The target is the bacterial Rho termination factor-like N-terminal domain-containing protein.

Target sequence: MDYSYKDLKQKTVAQLREIASGIEHEAVQGYTQLNKDHLLEAICKALNIDMYQHRRAVGVDKAKIKVEIRKLKRERDRLLEEKGDSKKLKKVRKEIKLLKNKLRRALVVTQ

Starting minibinder sequence: SEEEKEERRIRILRILFKIEDPIDDFIYSLFDLYEIVLYDLGPEAAEEVKEEIRERAREAERLKKRLSRLVEEKEAAQ

Computed backbone of the complex, before any changes:
């Protein structure tokens, strides 16, 4: 069974222990005593799964979020200059804030 | 008047957007730099700079807040 990092990250610790039990590799020795984060790392090492590739995939999602933020900022500026409906402006500003929070959570360093 | 209040609100928001956008762009650039270090130099190198990048981002957030308060204070005094 081939796993990606994304597949493994979604699993419970019990599911990860089951996977580790079928792996003959020194990295997963003692797997029953590892917490989820350490167990995930051990399995990725044992299966030669690049944990940093998921960060590149997150980087791709990050770019899509940034594009959407730019689109909303153009709408925000248009609504401001046209003295548009203040409810629409508040909605656009809230959506930008929601996307900014989503982007922040996607960035590894803010953990 | 209500027109004067609306014009002041628009002036405040225009200035706030001009302040917030470049500061947000700077913060995201800091996180992009972290990912470059992580991806191209590896996790040990990235760990060495992680806290510095976090602190620079927190400082920029604090500056954004301070400048936003300043804009609101100065526009209220007008």
């Amino acid at each position: 069974m081939d796993y990606s990092y994304k597949d493994l990250k979604q699993k419970t610790v019990a599911q990860l222990r089951e996977i580790a039990s079928g792996i003959e590799h020194e990295a997963v020795q003692g797997y029953t005593q590892l917490n989820k984060d350490h167990l995930l790392e051990a399995i990725c090492k044992a299966l030669n799964i690049d944990m940093y590739q998921h960060r590149r995939a997150v980087g791709v999602d990050k770019a899509k979020i940034k594009v959407e933020i730019r689109k909303l900022k153009r709408e925000r500026d248009r609504l401001l200059e046209e003295k548009g409906d203040s409810k629409k402006l508040k909605k656009v500003r809230k959506e930008i804030k929601l996307l900014k929070n989503k982007l922040r959570r996607a960035l590894v360093v803010t953990q | 008047s209500e027109e004067e209040k609306e014009e002041r609100r628009i002036r405040i928001l225009r200035i706030l957007f001009k302040i917030e956008d470049p500061i947000d762009d700077f913060i995201y650039s800091l996180f992009d730099l972290y990912e470059i270090v992580l991806y191209d130099l590896g996790p040990e190198a990235a760990e060495e700079v992680k806290e510095e990048i976090r602190e620079r981002a927190r400082e920029a957030e604090r500056l954004k807040k301070r400048l936003s308060r300043l804009v609101e204070e100065k526009e209220a005094a007008q």

All structures and binding effects described here are predicted by computation rather than measured in a laboratory.

## Trial 1

With F17D + K50R + R54N, predicted affinity decreases relative to the starting design, which is retained. In binder helix 1, Phe17 lies against target Arg76, Leu80 and Arg93. Asp17 forms salt bridges with both arginines, but loses Leu80 and sits near the target's like-charged Asp77. In helix 2, Arg50 preserves a contact with target Val109, while Asn54 only grazes it and loses a hydrogen bond to the target Gln111 backbone. The new salt bridges apparently do not offset these combined costs.

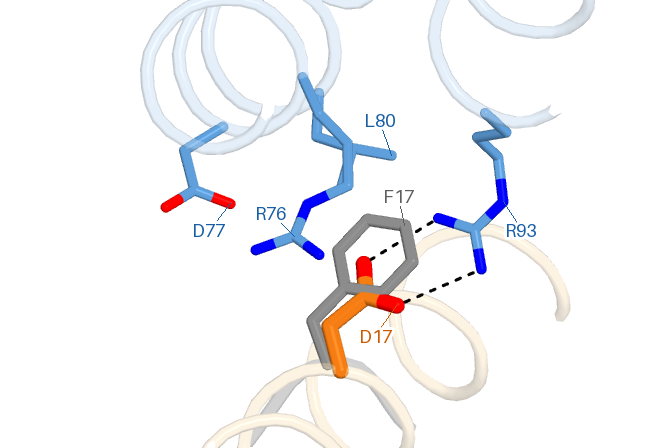
F17D is shown with the old side chain in gray, the new one in orange, and target Arg76, Asp77, Leu80 and Arg93 in blue. Dashes in these pictures mark polar contacts in a single prediction; some don't hold up in repeat predictions, and the text doesn't count them.

## Trial 2

P43L leaves predicted affinity about the same and is not kept. Pro43, in binder helix 2, rests on target Tyr52, whereas Leu43 finds no lasting partner and the binder shifts. The proline contact therefore seems dispensable.

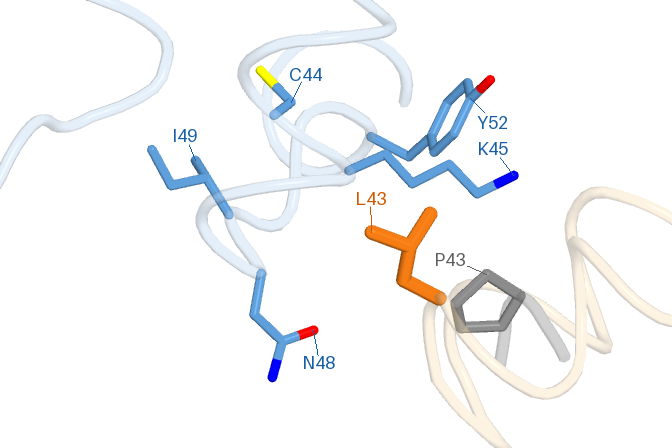
P43L is shown with target Asn48, Ile49 and Tyr52.

## Trial 3

The helix 1 mutations L13V + D24N + Y28M + Y39L decrease predicted affinity and are discarded. Originally, binder Leu13 contacts target Leu80, Asp24 pairs with target Lys100, Tyr28 lies against target Lys66, Leu103 and Leu107, and Tyr39 meets target Arg56. The variant cannot be placed reliably, so its contacts are unknown. Removing the charge opposite Lys100 is one plausible cost.

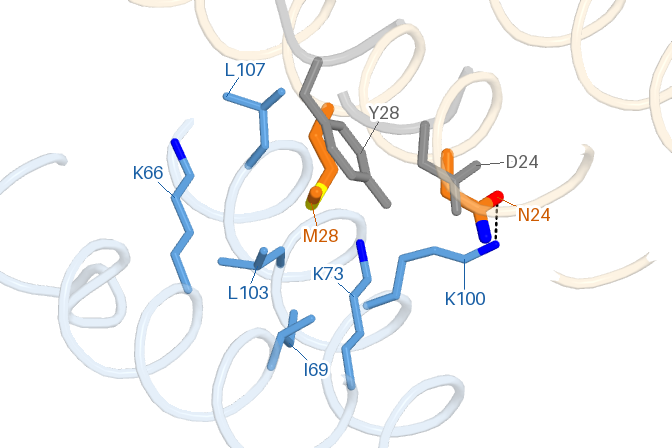
Y28M and D24N are shown with target Lys66, Lys73, Lys100, Leu103 and Leu107.

## Trial 4

E35R alone decreases predicted affinity, so the starting design stands. Glu35, in binder helix 1, forms a salt bridge with target Lys62. Although the variant's binding geometry is uncertain, reversing the charge probably replaces this attraction with repulsion.

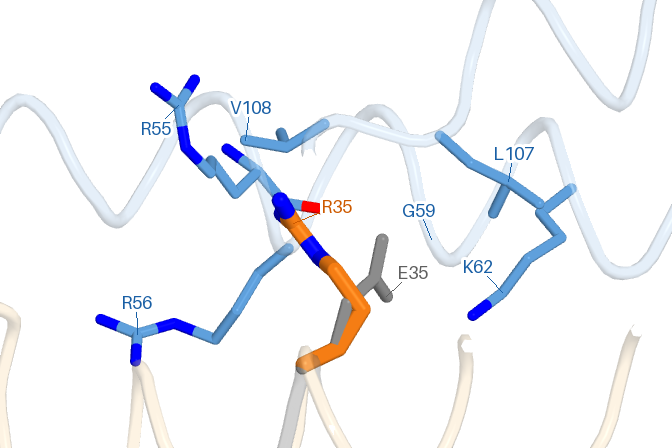
E35R is overlaid on the earlier design's pose, with target Arg55, Arg56 and Lys62.

## Trial 5

For L13E + F17Q + F31Y + R54A, predicted affinity decreases, and the set is dropped. Binder Leu13 and Phe17 originally share target Leu80, while binder Phe31 and Arg54 share target Val109. No dependable arrangement emerges for the variant. More polar or shorter side chains may weaken both nonpolar patches, but their effects cannot be separated.

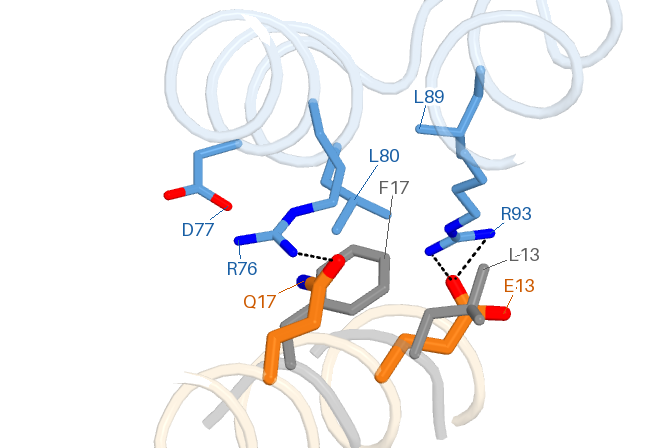
F17Q and L13E are shown with target Arg76, Leu80, Leu89 and Arg93.

## Trial 6

F17K + D24H + Y39E causes a large decrease in predicted affinity and is rejected. The mutations remove the binder ring that lies against target Arg76, Leu80 and Arg93, the acid paired with target Lys100, and the tyrosine beside target Arg56. Where the variant sits is unclear. A lysine facing two arginines, together with a lost salt bridge, would be expected to suit this basic surface poorly.

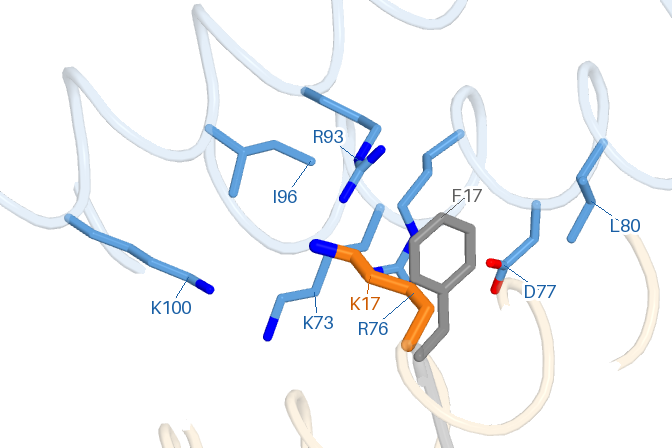
F17K is overlaid on the earlier design's pose, with target Arg76, Leu80 and Arg93.

## Trial 7

When D32E + Y34I + R54L is introduced, predicted affinity decreases, and the starting design remains the best design so far. Binder Asp32 bridges target Lys62 and Lys66, but Glu32 pairs only with Lys66. Ile34 gives up the tyrosine's packing against target Val108 and Val109, and Leu54 loses target Val109 and Gln111. The binder shifts, gaining contacts with target Arg93 and Arg104 but leaving Tyr52, Arg55 and Arg56. The losses appear to outweigh the gains.

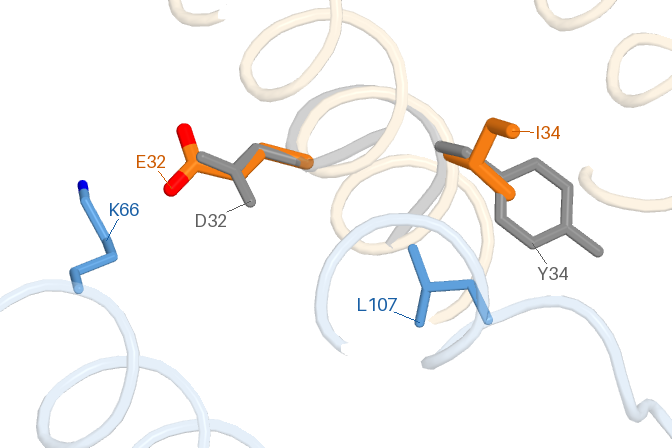
D32E and Y34I are shown with target Lys66 and Leu107, with the old binder overlaid on the new pose.

## Trial 8

Y28Q + F31V + L38F + Y39R leaves predicted affinity essentially unchanged and is not adopted. Binder Gln28 retains target Lys66 and Leu103, and Val31 retains target Leu107 while trading Val109 for Arg104. Binder positions 38 and 39 disengage from target Tyr52, Arg55 and Arg56. In the shifted pose, binder Asp24 and Ile27 also reach Arg104, which may compensate.

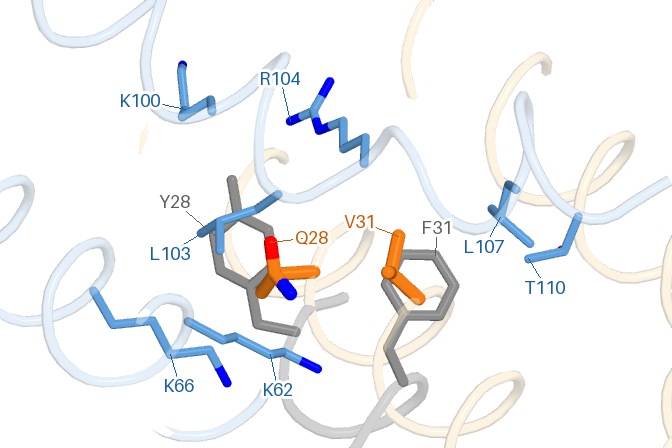
Y28Q and F31V are shown with target Lys66, Leu103, Arg104 and Leu107.

## Trial 9

With Y28N + E47V + K74A, predicted affinity increases, and this variant becomes the best design so far. Binder Tyr28 lies against target Lys66, Leu103 and Leu107, whereas the smaller Asn28 merely brushes Leu103. Helix 2 positions 47 and 74 have no stable target contact before or after. Elsewhere, binder Asp24 gains a salt bridge to target Lys73, while binder Asp32 and Tyr39 lose target Lys62 and Arg56, respectively. These contacts do not clearly explain the gain or single out a mutation.

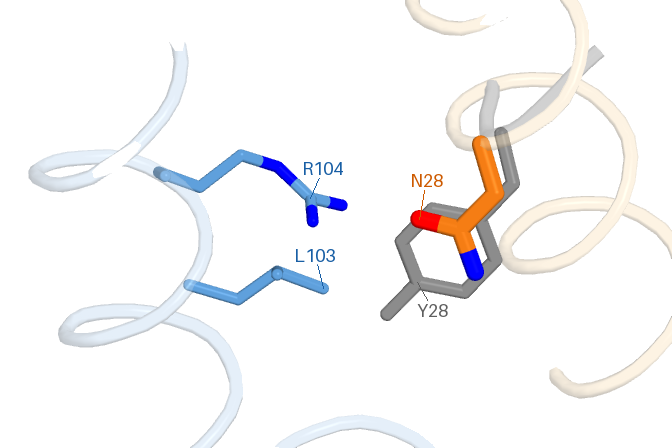
Y28N is shown with target Leu103 and Arg104, with the old binder overlaid on the new pose.

## Trial 10

Adding E6M + L13N + F17Y + K50A decreases predicted affinity sharply, and none of the mutations is kept. Binder Glu6 has no consistent partner beforehand, but Leu13 and Phe17 cover target Leu80, and Lys50 contacts target Val109. The variant has no trustworthy placement. Added polarity at positions 13 and 17 may disrupt nonpolar packing, as suspected in trial 5, though the other mutations could contribute.

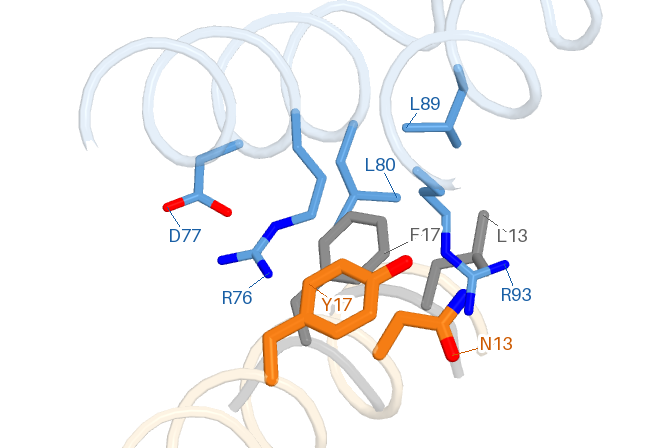
F17Y and L13N are shown with target Arg76, Leu80, Leu89 and Arg93.

## Trial 11

L16E alone increases predicted affinity and is carried forward. Leu16, in binder helix 1, makes no persistent target contact, whereas Glu16 forms a salt bridge with target Arg93. The binder also moves: its Glu6 gains hydrogen bonds to target Ser86 while approaching the like-charged Asp85, and its Ile10 and Leu13 leave target Leu80. The likely benefit is an added charge pair that leaves the neighboring binder Phe17 intact, perhaps helped by the repositioning.

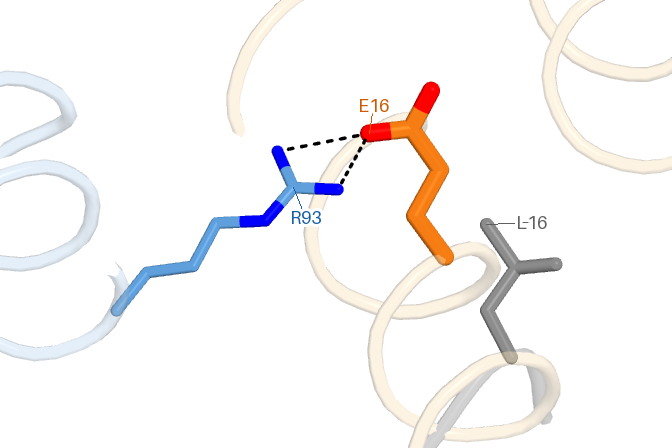
L16E is shown with target Arg93.

## Trial 12

After R54S, predicted affinity holds roughly steady, and Arg54 is retained. In the best design so far, this helix 2 arginine now leans on target Leu107. Serine loses that contact, and binder Phe31, Tyr34 and Lys50 also leave Leu107 as the pose changes. The contacts do not explain why this costs so little.

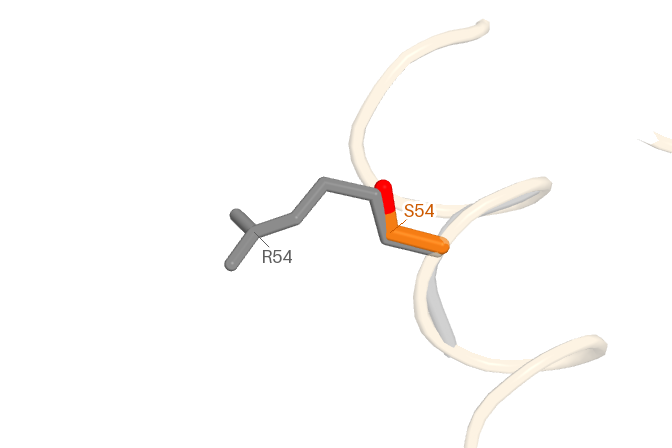
R54S is shown with the old binder overlaid on the new pose and no target residue near enough to draw.

## Trial 13

The combination R9H + F31W + Y34W + R54S decreases predicted affinity and is set aside. Binder His9 settles against target Ser86, which Arg9 only skims. Trp31 keeps target Arg104 but exchanges Leu107 for Val108, Trp34 scarcely reaches Leu107, and Ser54 leaves it. In the altered pose, binder Phe17 also loses target Leu89. Because R54S alone is neutral, the other mutations are implicated, possibly through the bulk of the tryptophans.

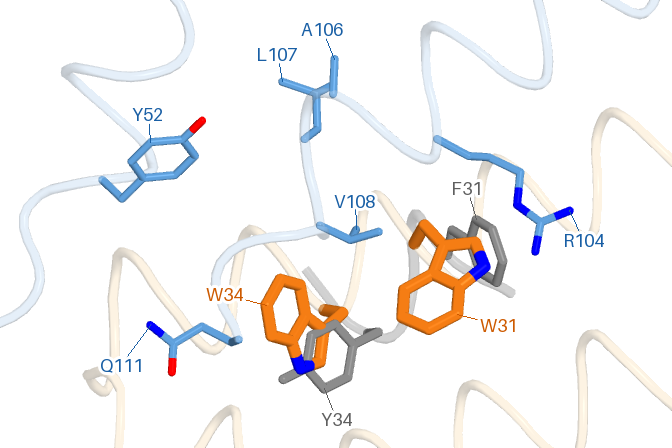
F31W and Y34W are shown with target Arg104, Leu107 and Val108.

## Trial 14

The combination P22A + F31E + E61D + S68F increases predicted affinity and gives the new best design so far. Binder Phe31 rests against target Arg104 and Leu107. Glu31 instead forms a salt bridge with target Lys62 and hydrogen bonds to the backbone of target Val108 and Val109, while contacting Leu107 and Val108. Binder Asp61 preserves a salt bridge to target Arg104, Phe68 grazes target Arg93, and position 22 stays off the interface.

As the binder shifts, its helix 1 leaves Arg104 and gains contacts with target Lys73 and Val109. Glu31 is the likeliest contributor, since a carboxylate suits both a lysine and exposed backbone amides, but no variant isolates it.

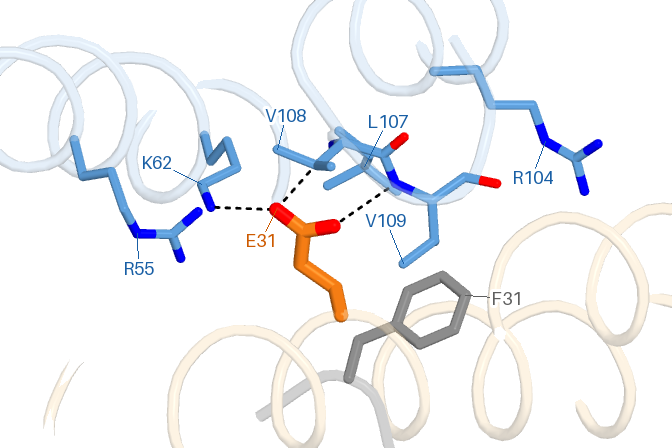
F31E is shown with target Lys62, Arg104, Leu107, Val108 and Val109.

## Trial 15

With R54I, predicted affinity decreases, so the arginine stays. Binder Arg54 now donates a hydrogen bond to the target Val108 backbone and lies along Val108, Val109 and Gln111. The isoleucine side chain cannot make that bond and contacts only target Leu107. The binder moves, and its Glu31 also loses a hydrogen bond to Val108. Given the neutral R54S in trial 12, Arg54 may matter more once it engages this backbone, although the replacements also differ.

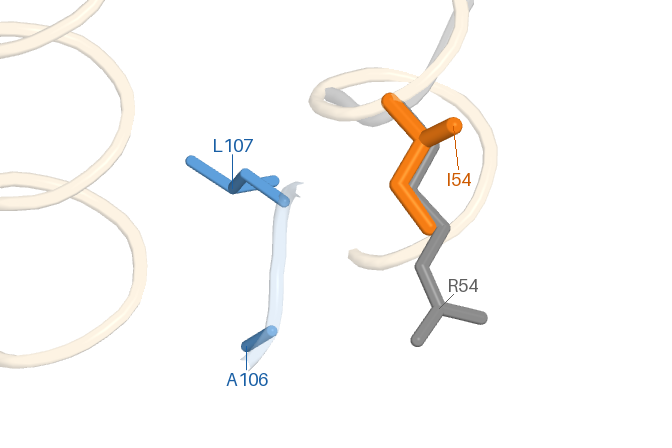
R54I is shown with target Ala106 and Leu107, with the old binder overlaid on the new pose.

## Trial 16

K50R produces no appreciable change in predicted affinity and is not kept. Lysine and arginine at this helix 2 position both rest against target Val108, suggesting that either long side chain serves.

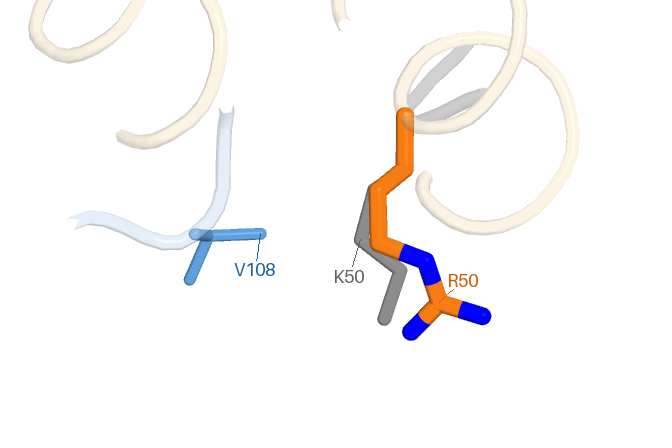
K50R is shown with target Val108.

## Final design and target preferences

The best design overall comes from trial 14 and carries L16E + P22A + Y28N + F31E + E47V + E61D + S68F + K74A. Its predicted affinity is far higher than that of the starting design, and its interface is modelled with confidence.

Final sequence: SEEEKEERRIRILRIEFKIEDAIDDFINSLEDLYEIVLYDLGPEAAVEVKEEIRERAREADRLKKRLFRLVEEAEAAQ

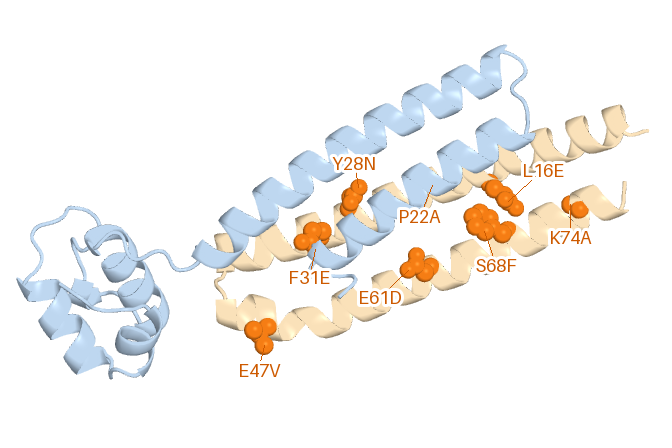
The final complex is shown with the target in pale blue, the binder in pale orange, and side chains that differ from the start as orange spheres.

The predictions favor acidic binder side chains along the target's basic helices. Binder Glu16 and Glu20 pair with target Arg93, Asp21 with target Lys73 and Arg76, Asp24 with target Lys73 and Lys100, Glu35 with target Arg55 and Lys62, and Asp61 with target Arg104. Single mutations support the acids at positions 16 and 35 most directly.

They also favor a nonpolar patch, with binder Ile10, Leu13 and Phe17 around target Leu89 and Phe17 reaching target Leu80. At the target's C-terminal loop, the preferred binder side chains combine packing with backbone hydrogen bonding, as Glu31 and Arg54 do, supported by Leu30, Tyr34, Ile53 and a lysine or arginine at position 50.

The predictions argue against a positive charge at binder position 35 and against isoleucine in place of an engaged Arg54. With less certainty, because the mutations occur in combinations, they also disfavor polar or charged replacements at positions 13 and 17, loss of the acid at 24, and paired tryptophans at 31 and 34.